# Side-chain changes in a minibinder against a short-chain dehydrogenase

Target, a short-chain dehydrogenase from the Terrabacteria group (possibly one domain of the protein): MKIAIITGGSRGLGKNMAMAIAAKGQDVILTYHNKKAEADEVVALIEQHGQKAVALQLDTSDIKSFAAFGEAVKETLKHTWNRNDFDFLINNAGFGIHAPLTETTEEQFDQLVTLRTP

Starting binder, 71 residues: PRKVTIVFKGITNEKVEELVELLKDYLEFFERRGSLVKVIAYFGDNDEDLLKAFERILDIAKNSKFIMNIQ

Modelled complex:
């Protein structure tokens, strides 16, 4: 089973992408910043289509929270899928004009992907 | 296994088809050699065309690790 992580998956383009992932027969971890109810609605829609989904909180402007997010992803993968890796990362949550759109942020997500591949 | 990062920048609607074909070729090449492939693609914010490209990328990357960045 393929597992995709999509940041900012609770509304707009991110929600549409999360639904497209589910329509392709893939399971989803999606993130939200502060509107959990919107994220839970997307999870419910994905589950109604026969796929698994989990919503996790993530503030992409708070680099200090990325390690905790990585641990939440590991725990979620283990508990929901009995896995220690995932297949896709879609970094859809925008960085504001004052947030770094740098390789540093991608490097932190890449380290998560690297640690999860054998 | 060896890890390979492929970065695409400046993706526009006019170049989406070219990107999809290049990505397919690169994934086939590196995956046959046993590499773990990470692809980073930077797209503009045209939601309609981006969603269509995304759906196509899901099909061709079904056996790969993939990172997509939306700007």
């Amino acid at each position: 089973m393929k597992i995709a992580i999509i940041t900012g998956g609770s509304r707009g383009l991110g929600k549409n992408m999360a639904m497209a992932i589910a329509a392709k027969g893939q399971d989803v971890i999606l993130t939200y910043h502060n509107k959990k109810a919107e994220a839970d609605e997307v999870v419910a829609l994905i589950e109604q289509h026969g796929q698994k989904a989990v919503a996790l909180q993530l503030d992409t402007s708070d680099i200090k929270s990325f390690a905790a997010f990585g641990e939440a992803v590991k725990e979620t993968l283990k508990h929901t899928w009995n896995r220690n890796d995932f297949d896709f990362l879609i970094n859809n949550a925008g960085f504001g004009i004052h947030a770094p759109l740098t390789e540093t942020t991608e490097e932190q997500f890449d380290q998560l992907v690297t640690l999860r591949t054998p | 296994p060896r890890k390979v990062t492929i970065v695409f920048k400046g993706i526009t609607n006019e170049k989406v088809e070219e990107l999809v074909e290049l990505l397919k070729d690169y994934l086939e090449f590196f995956e046959r050699r046993g590499s773990l492939v990470k692809v980073i693609a930077y797209f503009g914010d045209n939601d309609e065309d981006l969603l269509k490209a995304f759906e196509r990328i899901l099909d061709i990357a079904k056996n790969s690790k993939f990172i997509m960045n939306i700007q």

The binder's fourth strand pairs with the target strand around L89 and N91 through backbone hydrogen bonds. Beside it, binder helix 2 rests on a largely hydrophobic target surface that includes L13, M17, A20, I21, F88 and I90. Charged pairs join binder K38, D59 and K65 to target D110, K24 and D85/D87, respectively.

All structures and outcomes here are computed, and real binding may differ. Each mutant is made from, and compared with, the best design so far, called the incumbent.

## I40L

Binder I40, on strand 3, only grazes target E106. Changing it to leucine is predicted to weaken binding, and the mutant has no reliable placement on the target. Leucine suits strands less well than the β-branched isoleucine, which may matter here, since the contacts explain little.

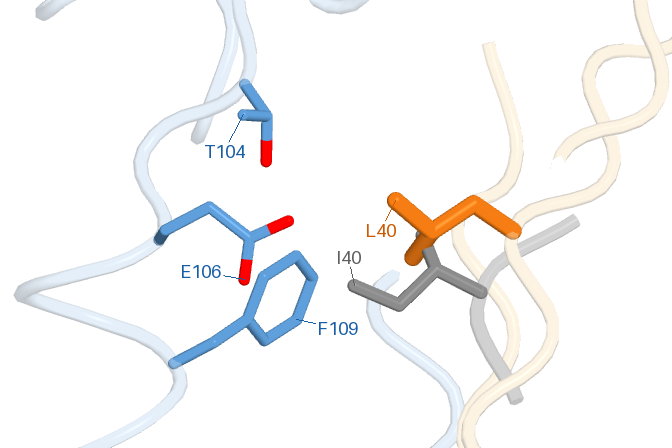
I40L near target T104, E106 and F109, with the old side chain gray, the new one orange and target residues blue. Each close-up shows one of several predicted models, with close polar atoms joined by dashes; the text counts only contacts that most of the models share.

## K38E + I67F

Binder K38, on strand 3, forms a salt bridge with target D110, while I67, on strand 4, lies against target L89 and V113. The pair of changes is expected to reduce affinity. No dependable complex emerges. Glutamate could repel D110, and phenylalanine could crowd the paired strands, but these effects cannot be separated.

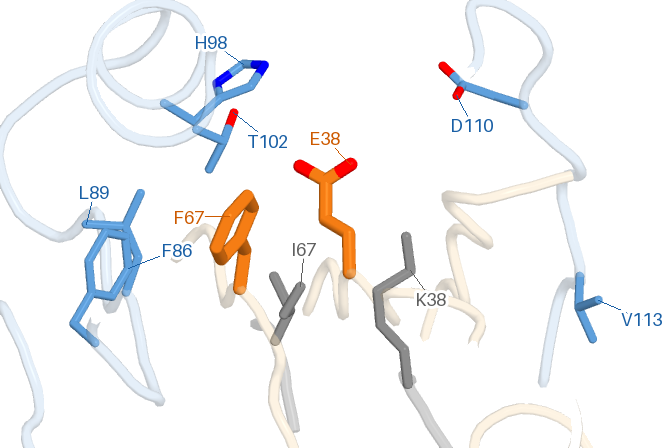
K38E and I67F with target residues including L89, D110 and V113.

## F66Y + I70M

Both positions lie on binder strand 4. F66 pairs its backbone with target D87 and L89 and leans on F88, while I70 pairs with target N91 and touches N92. The predicted effect is negative, with the binding mode left uncertain. A tyrosine hydroxyl may be unwelcome beside F88, although neither change is tested alone.

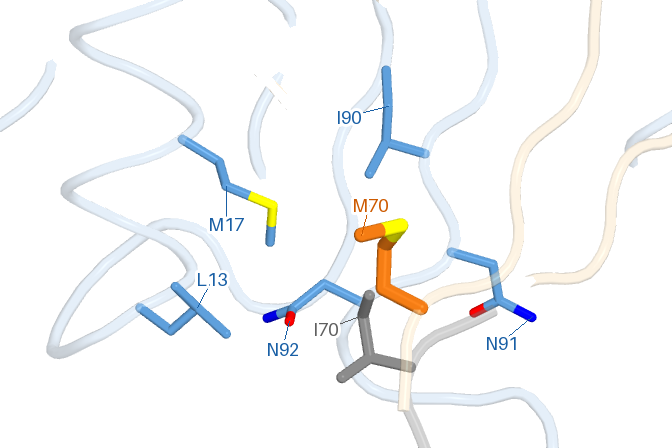
I70M with target L13, M17, I90, N91 and N92.

## K3Y + N63E + K65W

Binder K3 has no lasting target contact, and loop residue N63 brushes target K2. Binder K65, on strand 4, sits near target R83, forms salt bridges with D85 and D87, and hydrogen-bonds to the F86 backbone. This mutant is predicted to bind worse and finds no settled position. Tryptophan cannot keep the salt bridges, a plausible cause among the three changes.

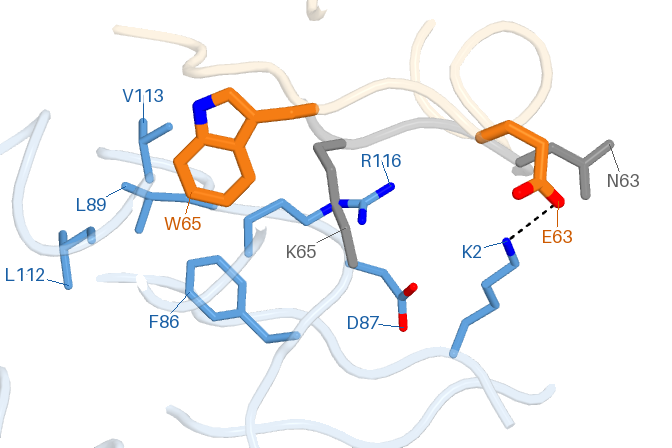
K65W and N63E with target residues including K2, F86 and D87.

## F54Y

Binder F54, on helix 2, sits among target M17, A20, I21 and I90. Tyrosine here is predicted to destabilize the complex, and its placement is uncertain. The rigid ring may hold the added hydroxyl against nonpolar groups that offer no hydrogen-bond partner.

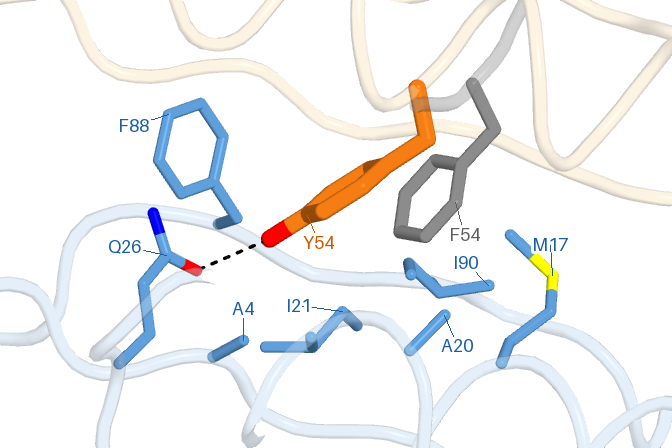
F54Y with target residues including M17, A20, I21 and I90.

## F54K

The same ring, with its contacts to target M17, A20, I21 and I90, now gives way to lysine. The change is expected to enhance affinity greatly, and the mutant becomes the incumbent.

K54 keeps only the M17 contact, and the binder shifts on the target. Binder T5 and V7, on strand 1, reach target L101, and V7 also meets F109, while binder L51 leaves target M17 and binder I70 leaves target N92. The gain probably comes from this repositioning. Unlike an aromatic ring, a flexible lysine can lay its carbon chain on M17 and turn its polar tip away.

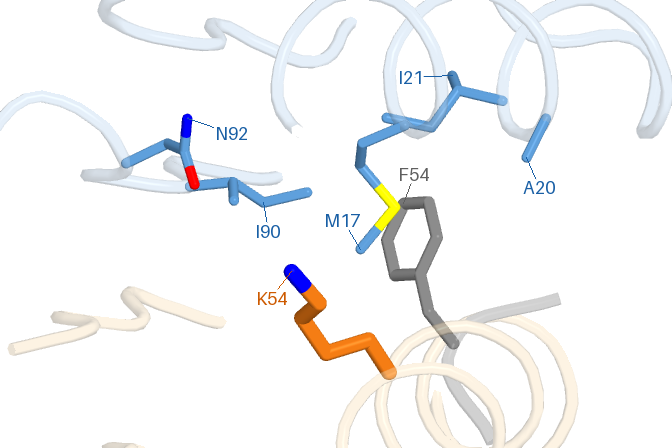
F54K with target M17, A20, I21, I90 and N92.

## D49E + N69T

Binder D49, on helix 2, has no persistent partner on the target. N69, on strand 4, hydrogen-bonds to target N91 and touches L101. Together the changes are predicted to weaken binding. E49 stays out of contact, and T69 only skims target N91, I97 and L101. The hydrogen bond is gone, but this mutant cannot show whether that causes the decline.

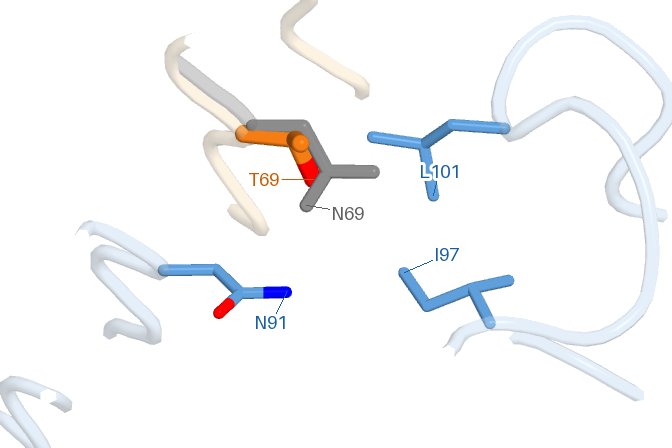
N69T with target N91, I97 and L101.

## I6T + E55V + I70M

Binder I6, on strand 1, lightly touches target L101, and E55, on helix 2, is at the margin of target A20 and K24. Binder I70 holds target N91 through its backbone. The combination is predicted to stabilize the complex and is carried forward.

T6 and V55 remain peripheral, and M70 preserves the strand pairing. Elsewhere, binder L51 regains target M17, binder K54 hydrogen-bonds to target N92, and binder L58 trades target K24 for F88. Helix 2 appears to seat better, though no single change can take the credit.

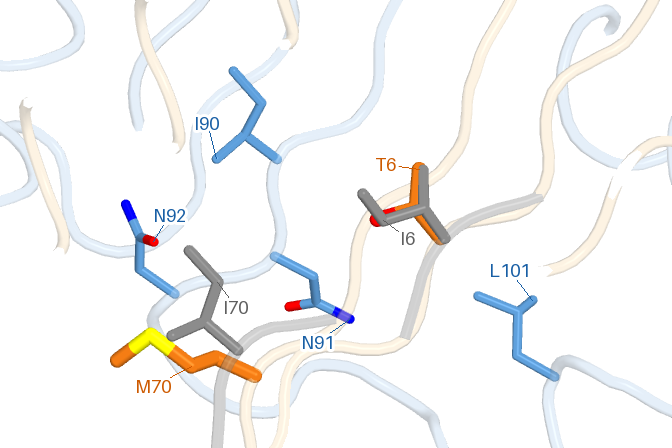
I70M and I6T with target I90, N91, N92 and L101.

## K65R

In the incumbent, binder K65 bridges target D85 and D87, hydrogen-bonds to the F86 backbone and touches F109, with R83 nearby. Arginine is expected to reduce affinity sharply, leaving no credible binding mode. Since the charge is conserved, shape probably matters: the broad guanidinium group may not fit where lysine's compact amine does, or may come too near R83.

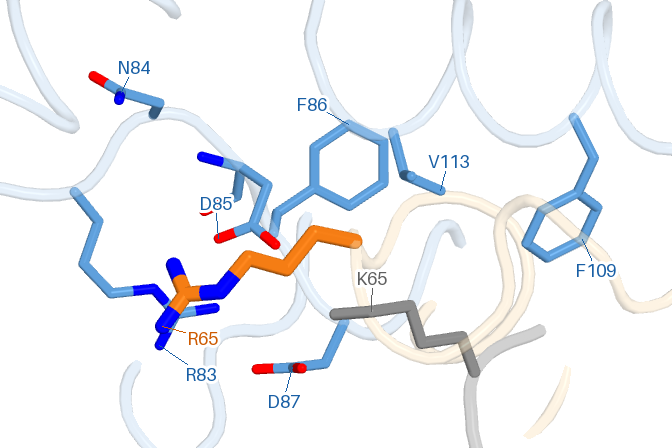
K65R laid onto the earlier design's pose, with target residues including R83, D85, F86 and D87.

## R2K + D47E + K54G

Binder R2, on strand 1, grazes target L13, and D47, on helix 2, rests against it. Binder K54 contacts target M17 and N92. The predicted effect is strongly negative, and the mutant has no well-defined position. Glycine removes the side-chain contacts at 54 and tends to loosen helices, making it the likeliest, though unproven, cause.

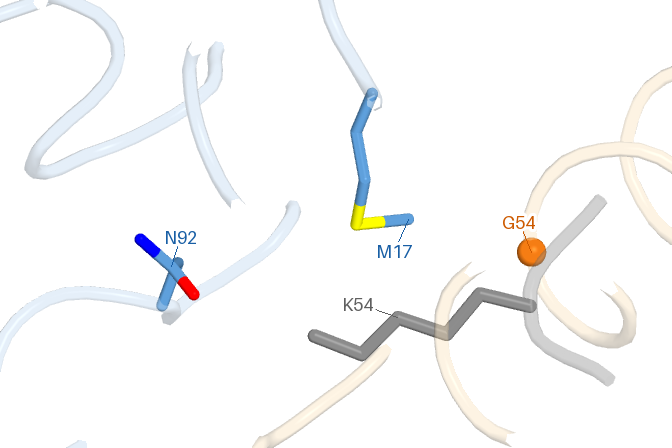
K54G with target M17 and N92.

## K54F + M68L + M70I

Binder K54 lies on target M17 and hydrogen-bonds to N92. On binder strand 4, M68 pairs with target L89 and N91 and touches I90, while M70 pairs with N91. This mutant is predicted to bind far worse.

Locally, little looks amiss. F54 contacts target M17, I21 and I90, L68 keeps the partners of M68, and I70 adds target M17 and N92. However, the binder shifts: its K62 gains a hydrogen bond to target K2, but its T5 and V7 lose target L101 and its F29 loses target T102. This partly reverses the effects of F54K, suggesting that a ring at 54 gains local contact at the expense of the wider interface.

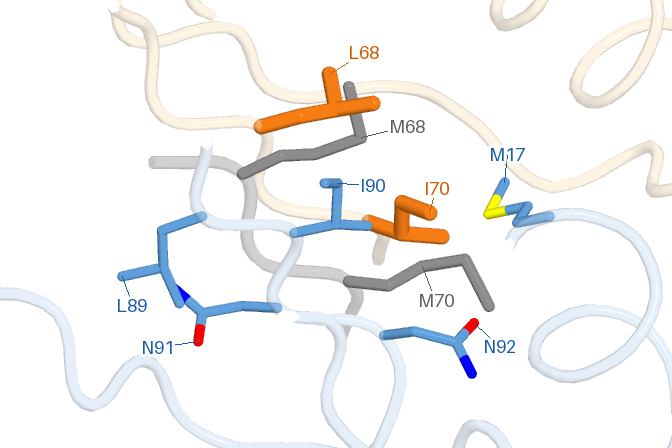
M68L and M70I with target M17, L89, I90, N91 and N92.

## L36A + A61V + F66M

Binder L36, on strand 3, nestles against target T105, E106 and F109. A61, on helix 2, skims target F88, and F66 covers target F88 and I90. The changes are predicted to destabilize the complex severely, and no trustworthy arrangement results. Trimming L36 and removing the F66 ring could each cost hydrophobic contact, while valine adds bulk at 61.

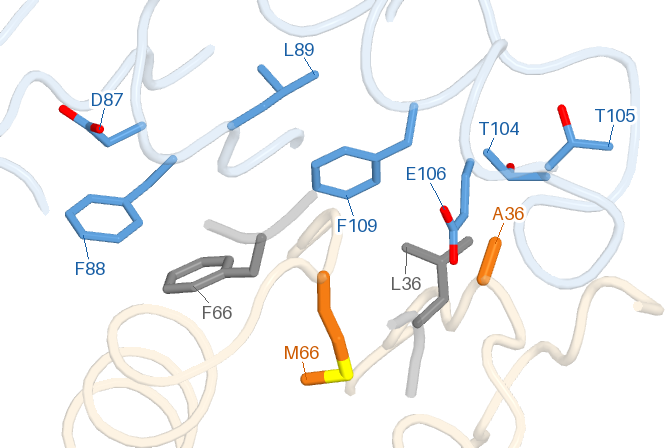
L36A and F66M laid onto the earlier design's pose, with target residues including F88, T105, E106 and F109.

## E31A + K65P + I67F

Binder E31, on strand 2, brushes target T102, and K65 engages target D85, F86 and D87. Binder I67 sits among target L89, L101, F109 and L112. Affinity is expected to fall steeply, with the binder's position unresolved. Proline removes the charge and may distort the start of the pairing strand, and phenylalanine may overfill the space at 67.

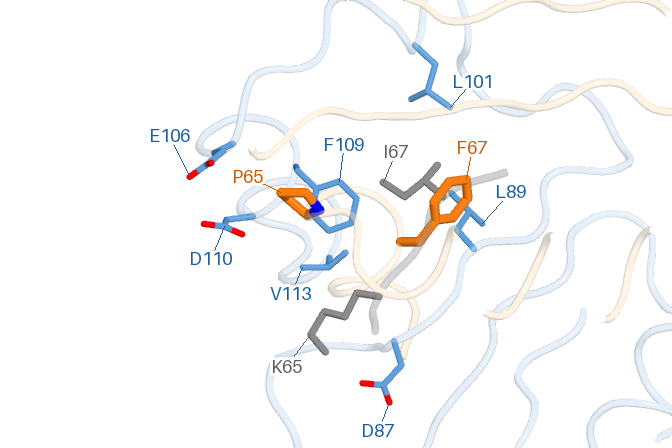
K65P and I67F laid onto the earlier design's pose, with target residues including D87, L89, L101 and F109.

## L58F + A61F + S64E

Binder L58, on helix 2, contacts target M17, I21 and F88. A61 grazes target F88, as does loop residue S64, which also approaches target D87. The predicted effect is large and negative. F58 adds target I90, while F61 and E64 remain marginal, so the contacts do not explain the loss. Crowding by the rings, or repulsion between binder E64 and target D87, may contribute.

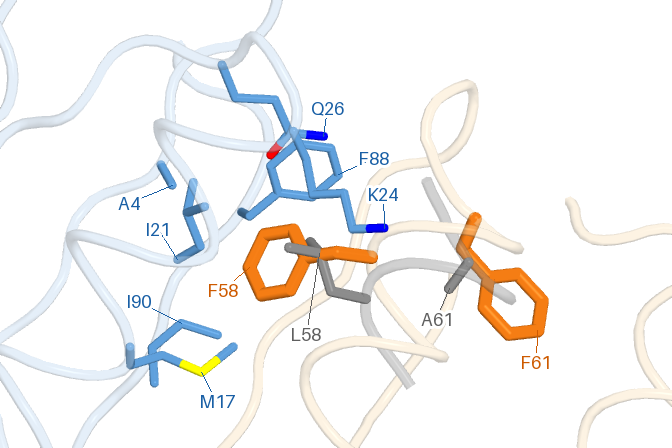
L58F and A61F with target residues including M17, I21, F88 and I90.

## A61L

Binder A61 makes only glancing contact with target F88. Leucine alone is predicted to weaken binding greatly. L61 gains nothing, and binder K54, L58 and D59 lose their contacts with target N92, F88 and K24, respectively. Extra bulk seems to disturb the seating of helix 2, which would also fit the mutants carrying valine or phenylalanine here.

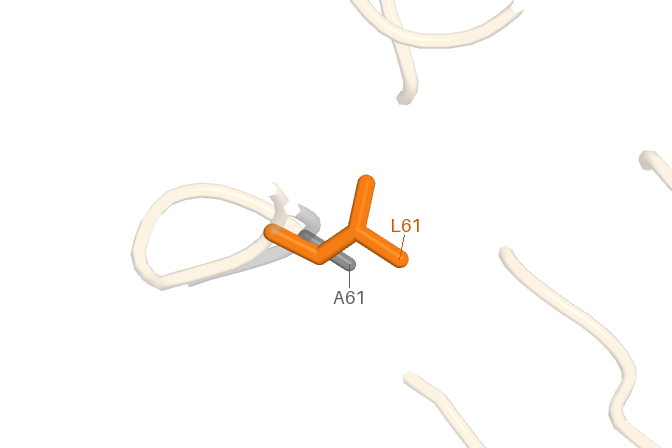
A61L, with no target residue close enough to be drawn.

## N69T

Binder N69 hydrogen-bonds to target N91 and rests on L101. With threonine alone, predicted binding is essentially unchanged, and the incumbent stays. T69 only brushes target N91, I97 and L101, so the hydrogen bond appears dispensable. The earlier decline with D49E + N69T may therefore reflect D49E or the different background.

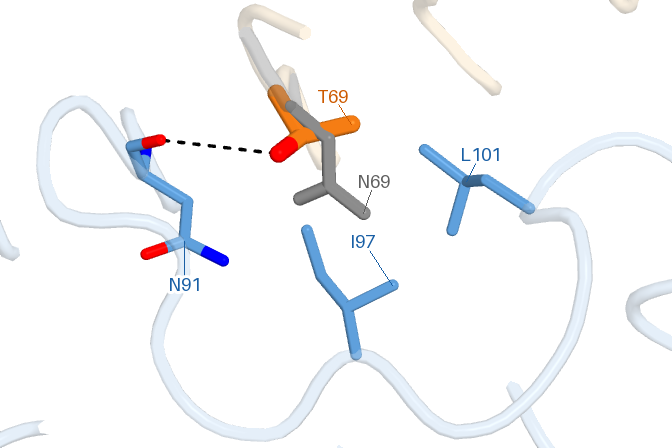
N69T beside target N91, I97 and L101.

## K65R + N69T

This mutant alters both binder K65, the partner of target D85 and D87, and binder N69, the partner of target N91. It is predicted to bind much worse and lacks a reliable placement. The single mutants point to K65R, for which threonine evidently does not compensate.

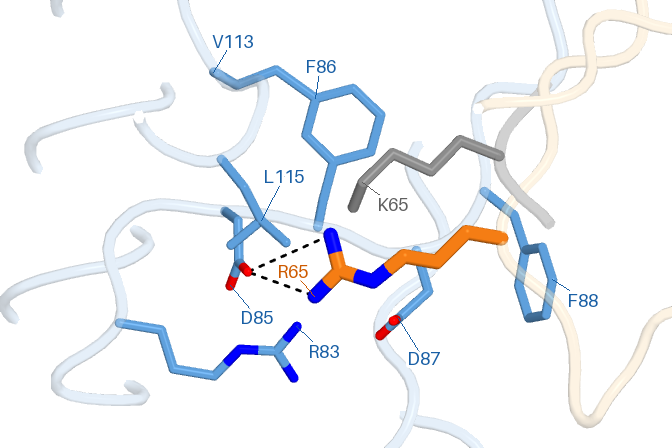
K65R with target residues including R83, D85, F86 and D87.

## K9R + L50I

Binder K9, on strand 1, lies against target F109 and forms a salt bridge with D110. L50, on helix 2, just reaches target L13. The pair is predicted to strengthen binding, giving a new incumbent.

R9 keeps both interactions and fits more closely against D110. I50 stays peripheral, while binder M70 now contacts target L13. Arginine's broad tip may suit this site, although a contribution from L50I cannot be excluded.

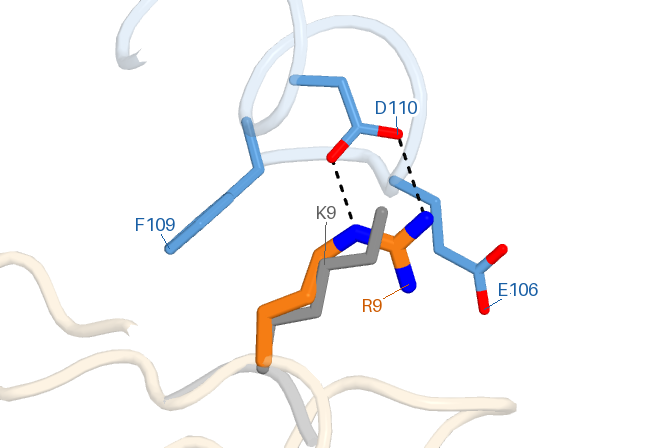
K9R with target E106, F109 and D110.

## V7I + V20L

Binder V7 rests on target L101 and F109, whereas V20, on helix 1, makes no regular target contact. The predicted effect is about neutral, and the changes are not kept. I7 exchanges target L101 for T104, L20 stays away from the interface, and binder R9 loses its close fit against target D110. The larger side chain at 7 seems to redistribute contact without improving it.

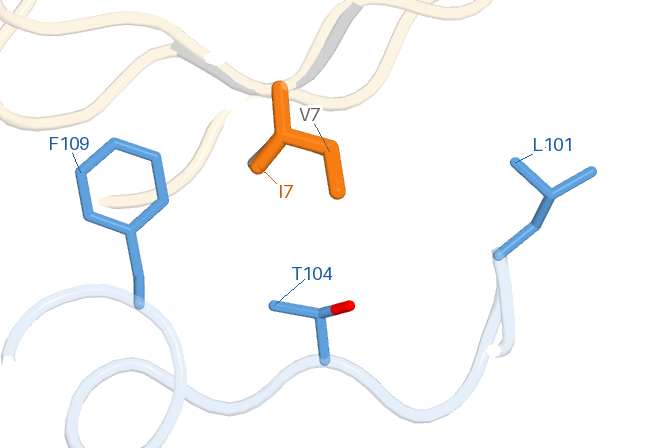
V7I with target L101, T104 and F109.

## The best design and what the target favors

The best design carries I6T + K9R + L50I + F54K + E55V + I70M. It is predicted to bind far better than the starting binder, with a confidently modelled interface.

Its sequence: PRKVTTVFRGITNEKVEELVELLKDYLEFFERRGSLVKVIAYFGDNDEDILKAKVRILDIAKNSKFIMNMQ

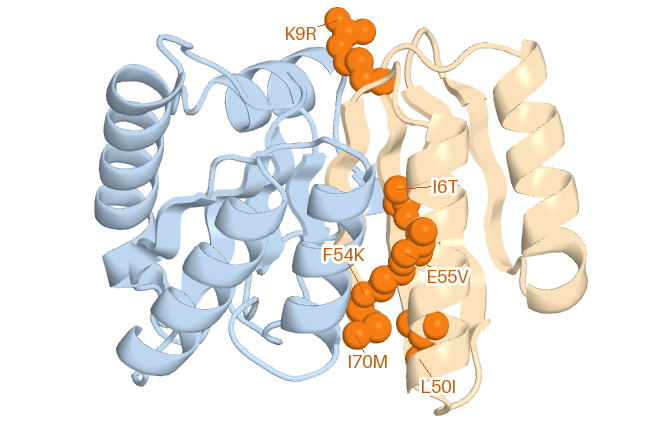
The whole final complex, with the target pale blue, the binder pale orange and side chains that differ from the start as orange spheres.

The predictions favor a binder that pairs a strand with the target and covers the hydrophobic surfaces on both sides. Binder F66, M68 and M70 supply backbone hydrogen bonds to target D87, L89 and N91. On one side, binder L51, V55 and L58 lie along the target surface formed by L13, M17, I21 and F88. On the other, binder T5, V7, L36 and I67 meet target L101 or F109, mostly through modest aliphatic side chains, while binder F29, K38 and I40 rest on target T102.

At binder position 54, the predictions favor flexible lysine over an aromatic ring, apparently because it lets the binder reach both surfaces. Position 65 favors lysine specifically, facing target D85 and D87. Position 9 suits a positive side chain beside target D110, with arginine in the best design, and binder D59 pairs with target K24. Position 69 accepts asparagine or threonine.

The clearest things to avoid are aromatics at 54, arginine at 65 and added bulk at 61. Glycine at 54, phenylalanine at 58 or 67, alanine at 36 and replacements for F66 also accompany predicted losses, but only in combination with other changes.